Antibody variants against a helix-turn-helix transcriptional regulator

The target is a helix-turn-helix transcriptional regulator from Alphaproteobacteria.

Target sequence: MSEAALDIAAGVALLRVLANPARLRIALLLLDGERPVGQIEAALSLRQPNLSQHLGELREAGLLVARREARAVFYQVAPGRPRQLLASLRHGLEGGPAVPPAAPPPVSAPRPPRRSAAAASFAVVSPGAG

Starting antibody Fv, numbered sequentially along each chain: VH: QVQLQQSGPRLVRPSQTLSLTCAISGDSVPSYLAYWNWIRQSPSRGLEWLGYTANMFGQRNDYAVSVKSRITVNPDTSRNQFTLQLNSVTPEDTALYYCARLDIRDLRYYWGQGTLVTVSS VL: QSALTQPASVSGSPGQSITISCTGTSSDIGRYNFVSWYQQHPDKAPKVLLYYVSNRASGVSSRFSGSKSGNTASLTISGLQAEDQADYHCSSTASNMRIVFGGGTKLTVL

Backbone model:
Amino acid sequence: MSEAALDIAAGVALLRVLANPARLRIALLLLDGERPVGQIEAALSLRQPNLSQHLGELREAGLLVARREARAVFYQVAPGRPRQLLASLRHGLEGGPAVPPAAPPPVSAPRPPRRSAAAASFAVVSPGAG
Amino acid sequence: QVQLQQSGPRLVRPSQTLSLTCAISGDSVPSYLAYWNWIRQSPSRGLEWLGYTANMFGQRNDYAVSVKSRITVNPDTSRNQFTLQLNSVTPEDTALYYCARLDIRDLRYYWGQGTLVTVSS
Amino acid sequence: QSALTQPASVSGSPGQSITISCTGTSSDIGRYNFVSWYQQHPDKAPKVLLYYVSNRASGVSSRFSGSKSGNTASLTISGLQAEDQADYHCSSTASNMRIVFGGGTKLTVL
Repeated sequence: MSEAALDIAAGVALLRVLANPARLRIALLLLDGERPVGQIEAALSLRQPNLSQHLGELREAGLLVARREARAVFYQVAPGRPRQLLASLRHGLEGGPAVPPAAPPPVSAPRPPRRSAAAASFAVVSPGAG
Repeated sequence: QVQLQQSGPRLVRPSQTLSLTCAISGDSVPSYLAYWNWIRQSPSRGLEWLGYTANMFGQRNDYAVSVKSRITVNPDTSRNQFTLQLNSVTPEDTALYYCARLDIRDLRYYWGQGTLVTVSS
Repeated sequence: QSALTQPASVSGSPGQSITISCTGTSSDIGRYNFVSWYQQHPDKAPKVLLYYVSNRASGVSSRFSGSKSGNTASLTISGLQAEDQADYHCSSTASNMRIVFGGGTKLTVL
């Protein structure tokens, strides 16, 4: 029994957003890291307002996140599964060797648990107690 | 305007199961773009992440190592809710419990109002 | 993994600017980690000030700003006011979507 059901509708929605030359190029460029909009525009020779529309569609689809710092707006590929999916897509589009199916981790002696909640053991918040 | 409304008992006896519910209303986020978290706050440990449930192209759960053997977070998408169950509680589980929803599109957490749960005889 | 390190306390006078640091390892506050900042007054829930390093939440004064350099995120409060006296927390969301918190910083306005 699968612990996770594949959401086909969500997958199709993602692919529809990427089925555009400008949006695909933007997504693949940003796999390499966060960039301000001006660098995206220059690197891909994309012009406003179409660039803003494409960035908005990619963000609405959950593929990009944005932040403002001073007068610049930066974009990055969203963390987690979106990054994994885009990286796999780029690998396939580049014609490299097929990515082997993920192998189970080697079974080895259990590592000592990293139960040191270093963040939790020293993350003390003043209580609201007066 | 999105709101997270928590509910559940405020007093739980040791060894029992703490159960809390978080209901989401207002602006909707498609389920495949959201992470539903539980966080607690106590004087001795401060803010502490407990775990999440998400449906990012398939259901995914992850839990903090400190509670992993005792915790379950269950989605109820038909009611736009999710729940926390923490088994075998002790007085050290006394804390303010918060639910929080992350929208992956902006990485902002929306927090519930908090529920003080006391574990005592 | 590891805790985020914040100073236990900072202080400043009205009108001054102060900065609260939040330091972790590259796996805690790295290139792909996302930092949030929270303000907490006594007996109240944490209020989101900043998310994704530098984005202000709706209704938050432009006196609050955020940045990240290396493995350190910073919250800067300019034009310090008496009502800014509170506890300030940072958190980091990792690429595996786990969250770690800092220990909190008590800001005193003198």

All structures and binding outcomes here are predictions from a modelled interface, not measurements.

The first variant carries heavy-chain F57S. In CDR-H2, the phenylalanine rests against the target's helical residues A10, G11, L14, R81 and L85. Predicted affinity falls sharply, and the starting design remains the baseline. No reliable bound arrangement emerges, probably because a small, polar serine cannot cover the largely nonpolar patch that the ring occupies.

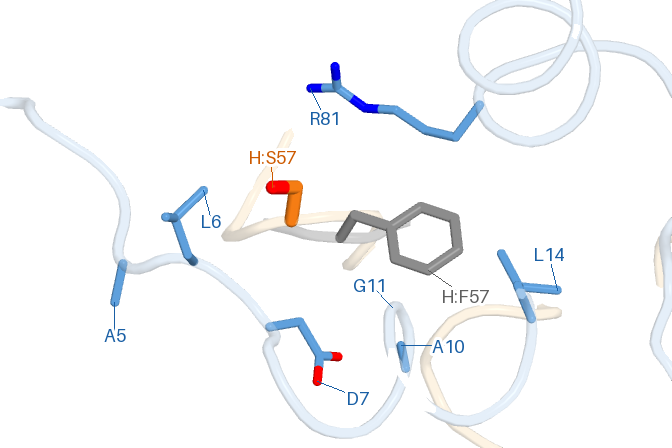
Heavy-chain F57S, with the old side chain in gray, the new one in orange and target residues, including A10, G11, L14 and R81, in blue. In every panel, a dashed line is a polar contact in that particular model; the text follows the consensus of the predictions, so the two can differ.

Heavy-chain Y32R replaces a CDR-H1 tyrosine that lies against target A10. This variant comes out ahead in the prediction and becomes the baseline. The arginine only grazes A10, but the antibody shifts, adding hydrogen bonds from the backbone of light-chain R31 to target Q76 and from light-chain Y32 to target R83. The benefit may owe more to this repositioning than to the arginine's own contact.

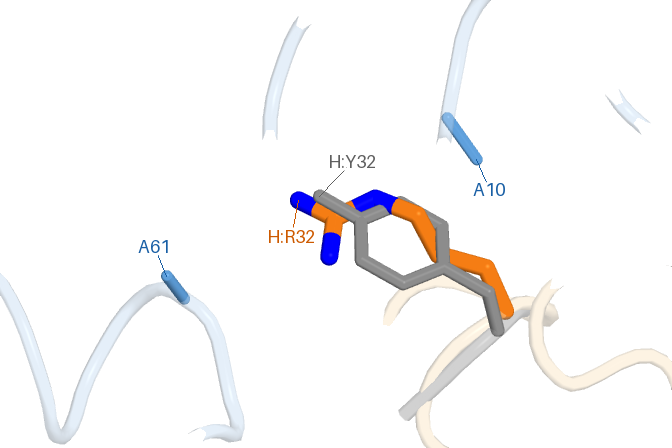
Heavy-chain Y32R beside target A10 and A61.

In CDR-H3, heavy-chain R105H changes an arginine that leans on target E60 and forms a salt bridge with it. The modelled interface deteriorates severely, so the arginine stays. The variant cannot be placed with confidence. Histidine is shorter and mostly uncharged at neutral pH, which likely costs it the pairing with this helical glutamate.

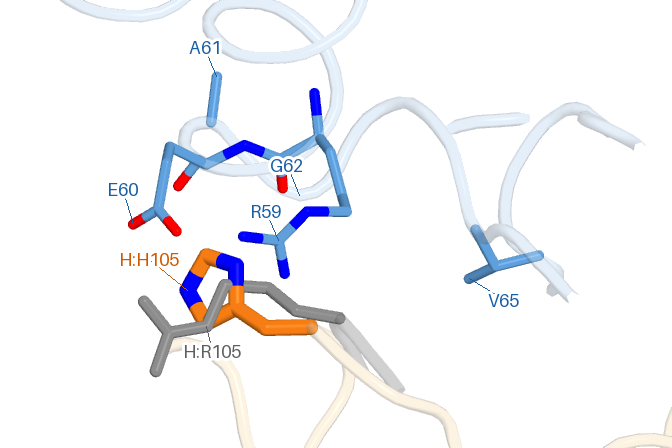
Heavy-chain R105H laid onto the baseline pose, near target R59, E60 and V65.

Light-chain N55I alters a CDR-L2 asparagine that hydrogen-bonds to the backbone of target A66 and R68 and touches R67, all on a strand. The mutation is predicted to weaken binding greatly and is dropped. There is no dependable structure to inspect, but isoleucine's side chain cannot form hydrogen bonds and would presumably leave those backbone groups without a partner.

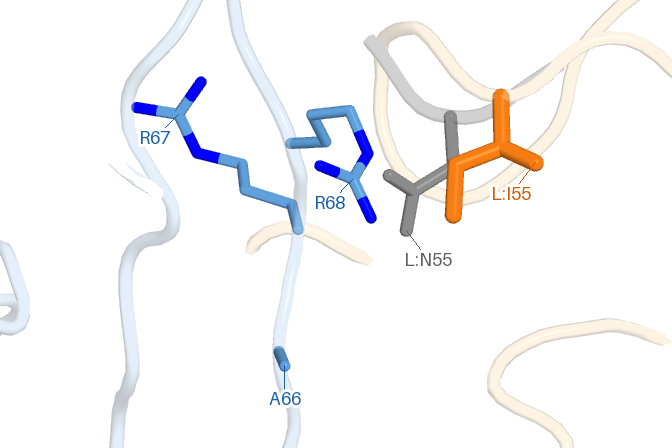
Light-chain N55I laid onto the baseline pose, with target A66, R67 and R68.

Heavy-chain R105K exchanges the arginine paired with target E60 for another positive residue. It comes out far behind the baseline in the prediction, with no well-defined binding position. Charge alone thus seems insufficient. Lysine may lack the reach, or the flat array of hydrogen-bond donors, that arginine offers a carboxylate.

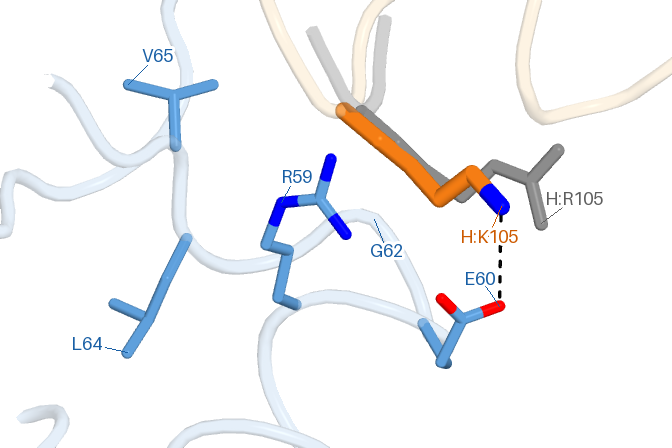
Heavy-chain R105K near target R59, E60 and V65.

Light-chain Y52D replaces a CDR-L2 tyrosine that hydrogen-bonds to target E34 and lies across V65, A66 and R67. Predicted affinity falls steeply, and the baseline is unchanged. The new contacts are too uncertain to describe. Aspartate removes the ring covering the strand and would bring negative charge toward E34, and either effect could be responsible.

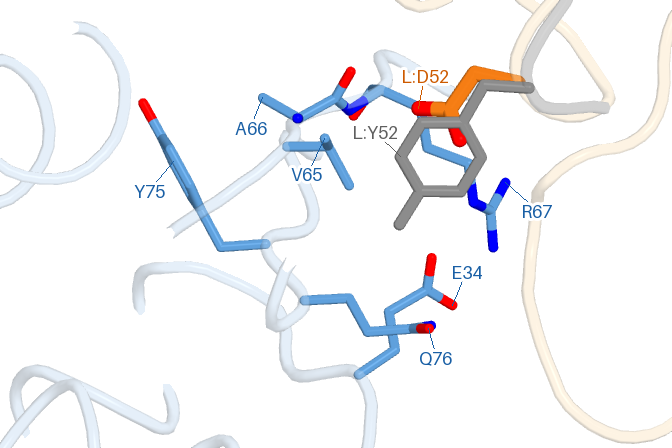
Light-chain Y52D laid onto the baseline pose, with target E34, V65, A66, R67 and Q76.

Light-chain N55D keeps the shape of the asparagine bonded to the backbone of target A66 and R68, but turns its amide into a carboxylate. The modelled interface deteriorates badly, so asparagine is retained. No convincing complex forms in the model. A plausible reason is that aspartate's charged side chain accepts hydrogen bonds but cannot donate one to a backbone carbonyl.

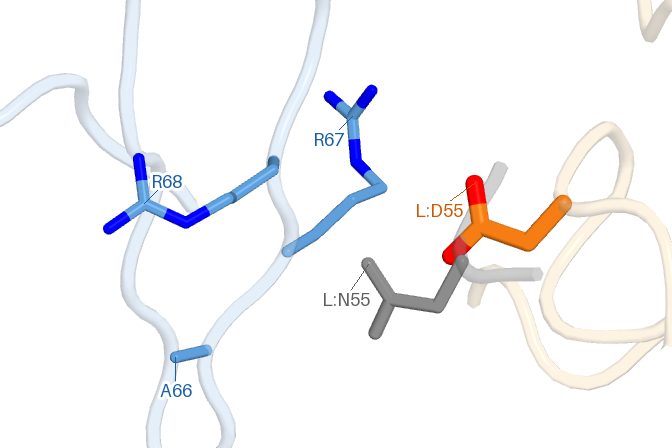
Light-chain N55D beside target A66, R67 and R68.

With light-chain N55E, a longer acidic residue replaces that same asparagine along target A66 to R68. A large weakening of binding is predicted, and the baseline holds. Again the placement is unreliable. Glutamate also lacks the amide's donor and may be too long, and any attraction to the nearby target arginines apparently fails to compensate.

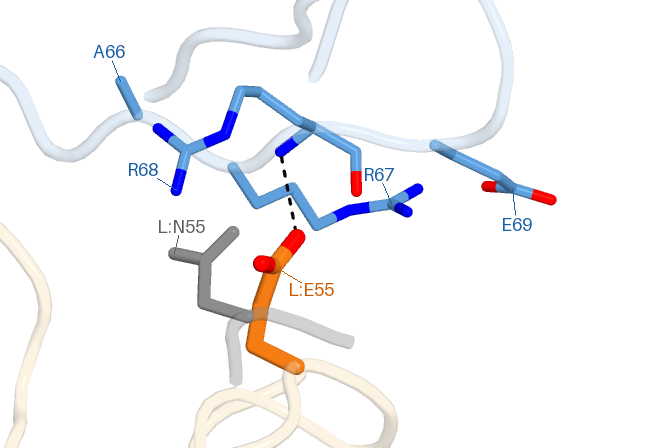
Light-chain N55E beside target A66, R67, R68 and E69.

Heavy-chain R105T puts a short, neutral residue in place of the arginine that bridges to target E60. The variant lands far behind in the prediction and is set aside. It finds no trustworthy position on the target. Together with histidine and lysine, threonine suggests that this site needs arginine's combination of charge, length and shape.

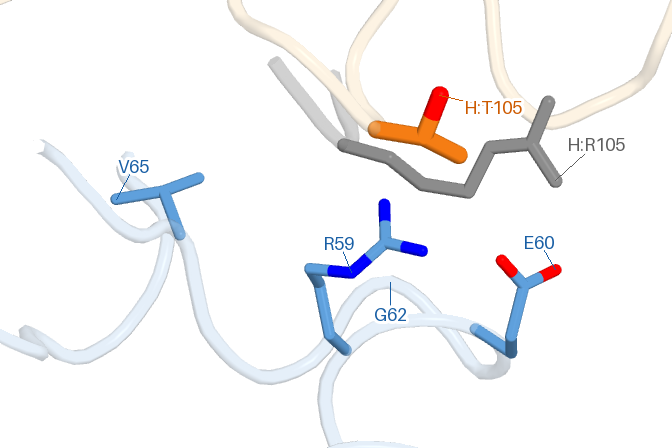
Heavy-chain R105T laid onto the baseline pose, near target R59, E60 and V65.

Light-chain S54N enlarges a CDR-L2 serine that hydrogen-bonds to target R67 and the backbone of R68. Predicted affinity falls, though less drastically than for the mutations at light-chain N55, and serine stays. The asparagine merely brushes R68, and the antibody moves. Light-chain Y52 gains a hydrogen bond to target Q76, but the bonds that arrived with heavy-chain Y32R disappear, and light-chain F34 loses contact with target V65. Asparagine is probably too bulky to reproduce serine's close approach to the strand.

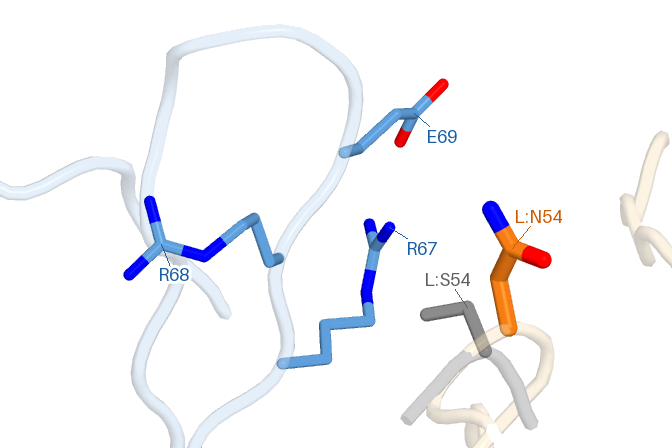
Light-chain S54N beside target R67, R68 and E69.

Light-chain Y52E substitutes glutamate for the tyrosine that bonds to target E34 and covers V65 to R67. This is predicted to weaken binding markedly, and the baseline stands. The model settles on no credible arrangement. Despite its extra length, glutamate likely shares aspartate's problems: no aromatic surface, and a charge that repels E34.

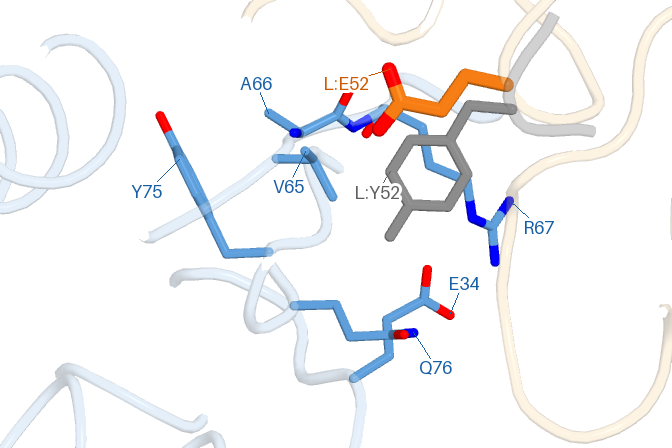
Light-chain Y52E laid onto the baseline pose, with target E34, V65, A66, R67 and Q76.

Heavy-chain P30S changes a CDR-H1 proline that has no consistent contact with the target. The modelled interface improves, and the mutation joins heavy-chain Y32R in the baseline. Serine makes no lasting contact either, but the pose adjusts and the backbone of heavy-chain F57 now hydrogen-bonds to that of target D7. Meanwhile, heavy-chain M56 leaves target P82, and light-chain Y32 loses its bond to target R83. Releasing proline's backbone constraint may let the loops settle more favorably, though the contacts alone do not establish this.

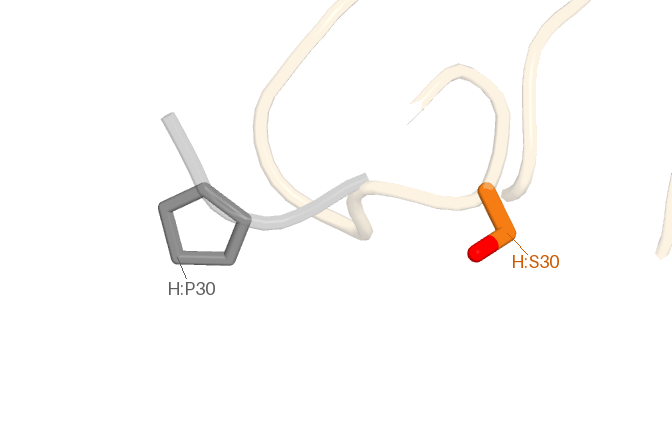
Heavy-chain P30S, with the earlier antibody laid onto the new pose and no target residue close enough to draw.

Heavy-chain L107M replaces a CDR-H3 leucine nestled against target V65 and P79. Predicted affinity rises, and this mutation is carried into the baseline too. Methionine touches the same residues in a shifted pose. Its flexible, unbranched side chain may fit this nonpolar surface better, but no new contact explains the gain.

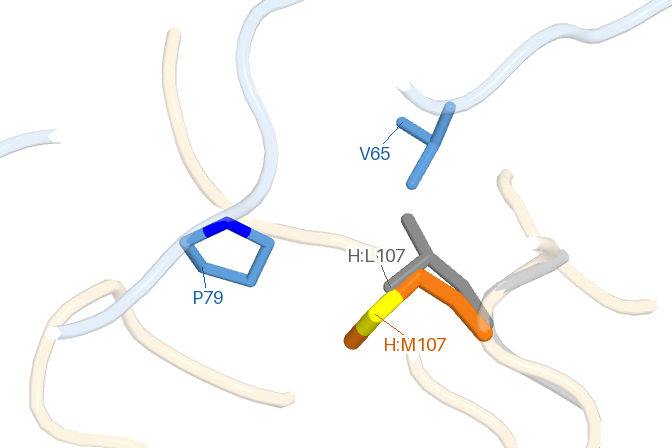
Heavy-chain L107M beside target V65 and P79.

Light-chain I99L swaps a CDR-L3 isoleucine, which has no persistent target contact, for its isomer. Predicted affinity is essentially unchanged, so the baseline keeps isoleucine. Although the pose moves, leucine likewise stays out of regular contact, which may be why so similar a residue makes little difference.

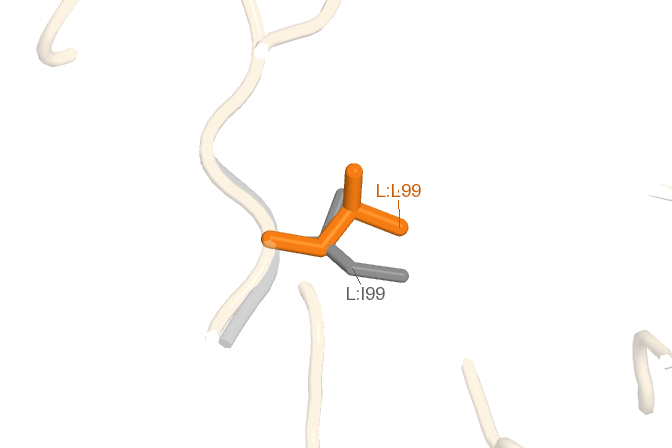
Light-chain I99L, with no target residue close enough to draw.

The best design overall combines heavy-chain P30S, Y32R and L107M. It comes out far ahead of the start in the prediction, and its interface is modelled with moderate confidence.

Final sequence: VH: QVQLQQSGPRLVRPSQTLSLTCAISGDSVSSRLAYWNWIRQSPSRGLEWLGYTANMFGQRNDYAVSVKSRITVNPDTSRNQFTLQLNSVTPEDTALYYCARLDIRDMRYYWGQGTLVTVSS VL: QSALTQPASVSGSPGQSITISCTGTSSDIGRYNFVSWYQQHPDKAPKVLLYYVSNRASGVSSRFSGSKSGNTASLTISGLQAEDQADYHCSSTASNMRIVFGGGTKLTVL

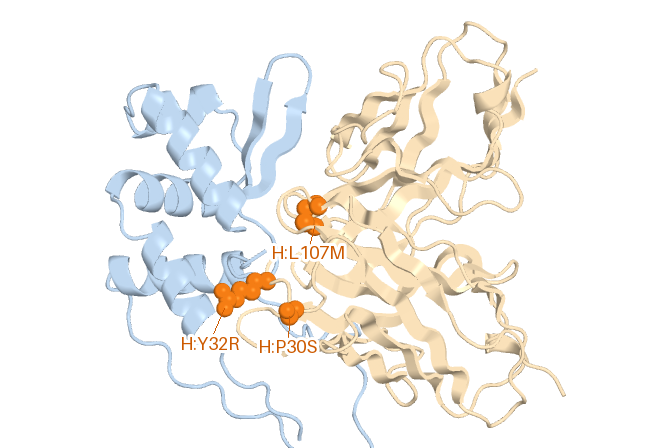
The whole final complex, with the target in pale blue, the antibody in pale orange and side chains that differ from the start as orange spheres.

Against this target, the predictions favor a heavy chain with a large hydrophobic residue, F57, on the helical patch around target A10, L14 and L85, and an arginine at 105 for target E60. Methionine is preferred to leucine at heavy-chain 107, against target V65 and P79. In CDR-H1, they favor serine over proline at 30 and arginine over tyrosine at 32, where the final model shows a salt bridge to target D7.

On the light chain, they favor a close match to the target strand from V65 to R68: tyrosine at 52 to cover it and bond to target E34 and Q76, a small hydroxyl side chain at 54, and asparagine's amide at 55 to engage its backbone. The changes they disfavor are serine at heavy-chain 57, histidine, threonine or even lysine at heavy-chain 105, acids at light-chain 52 or 55, isoleucine at light-chain 55, and asparagine at light-chain 54.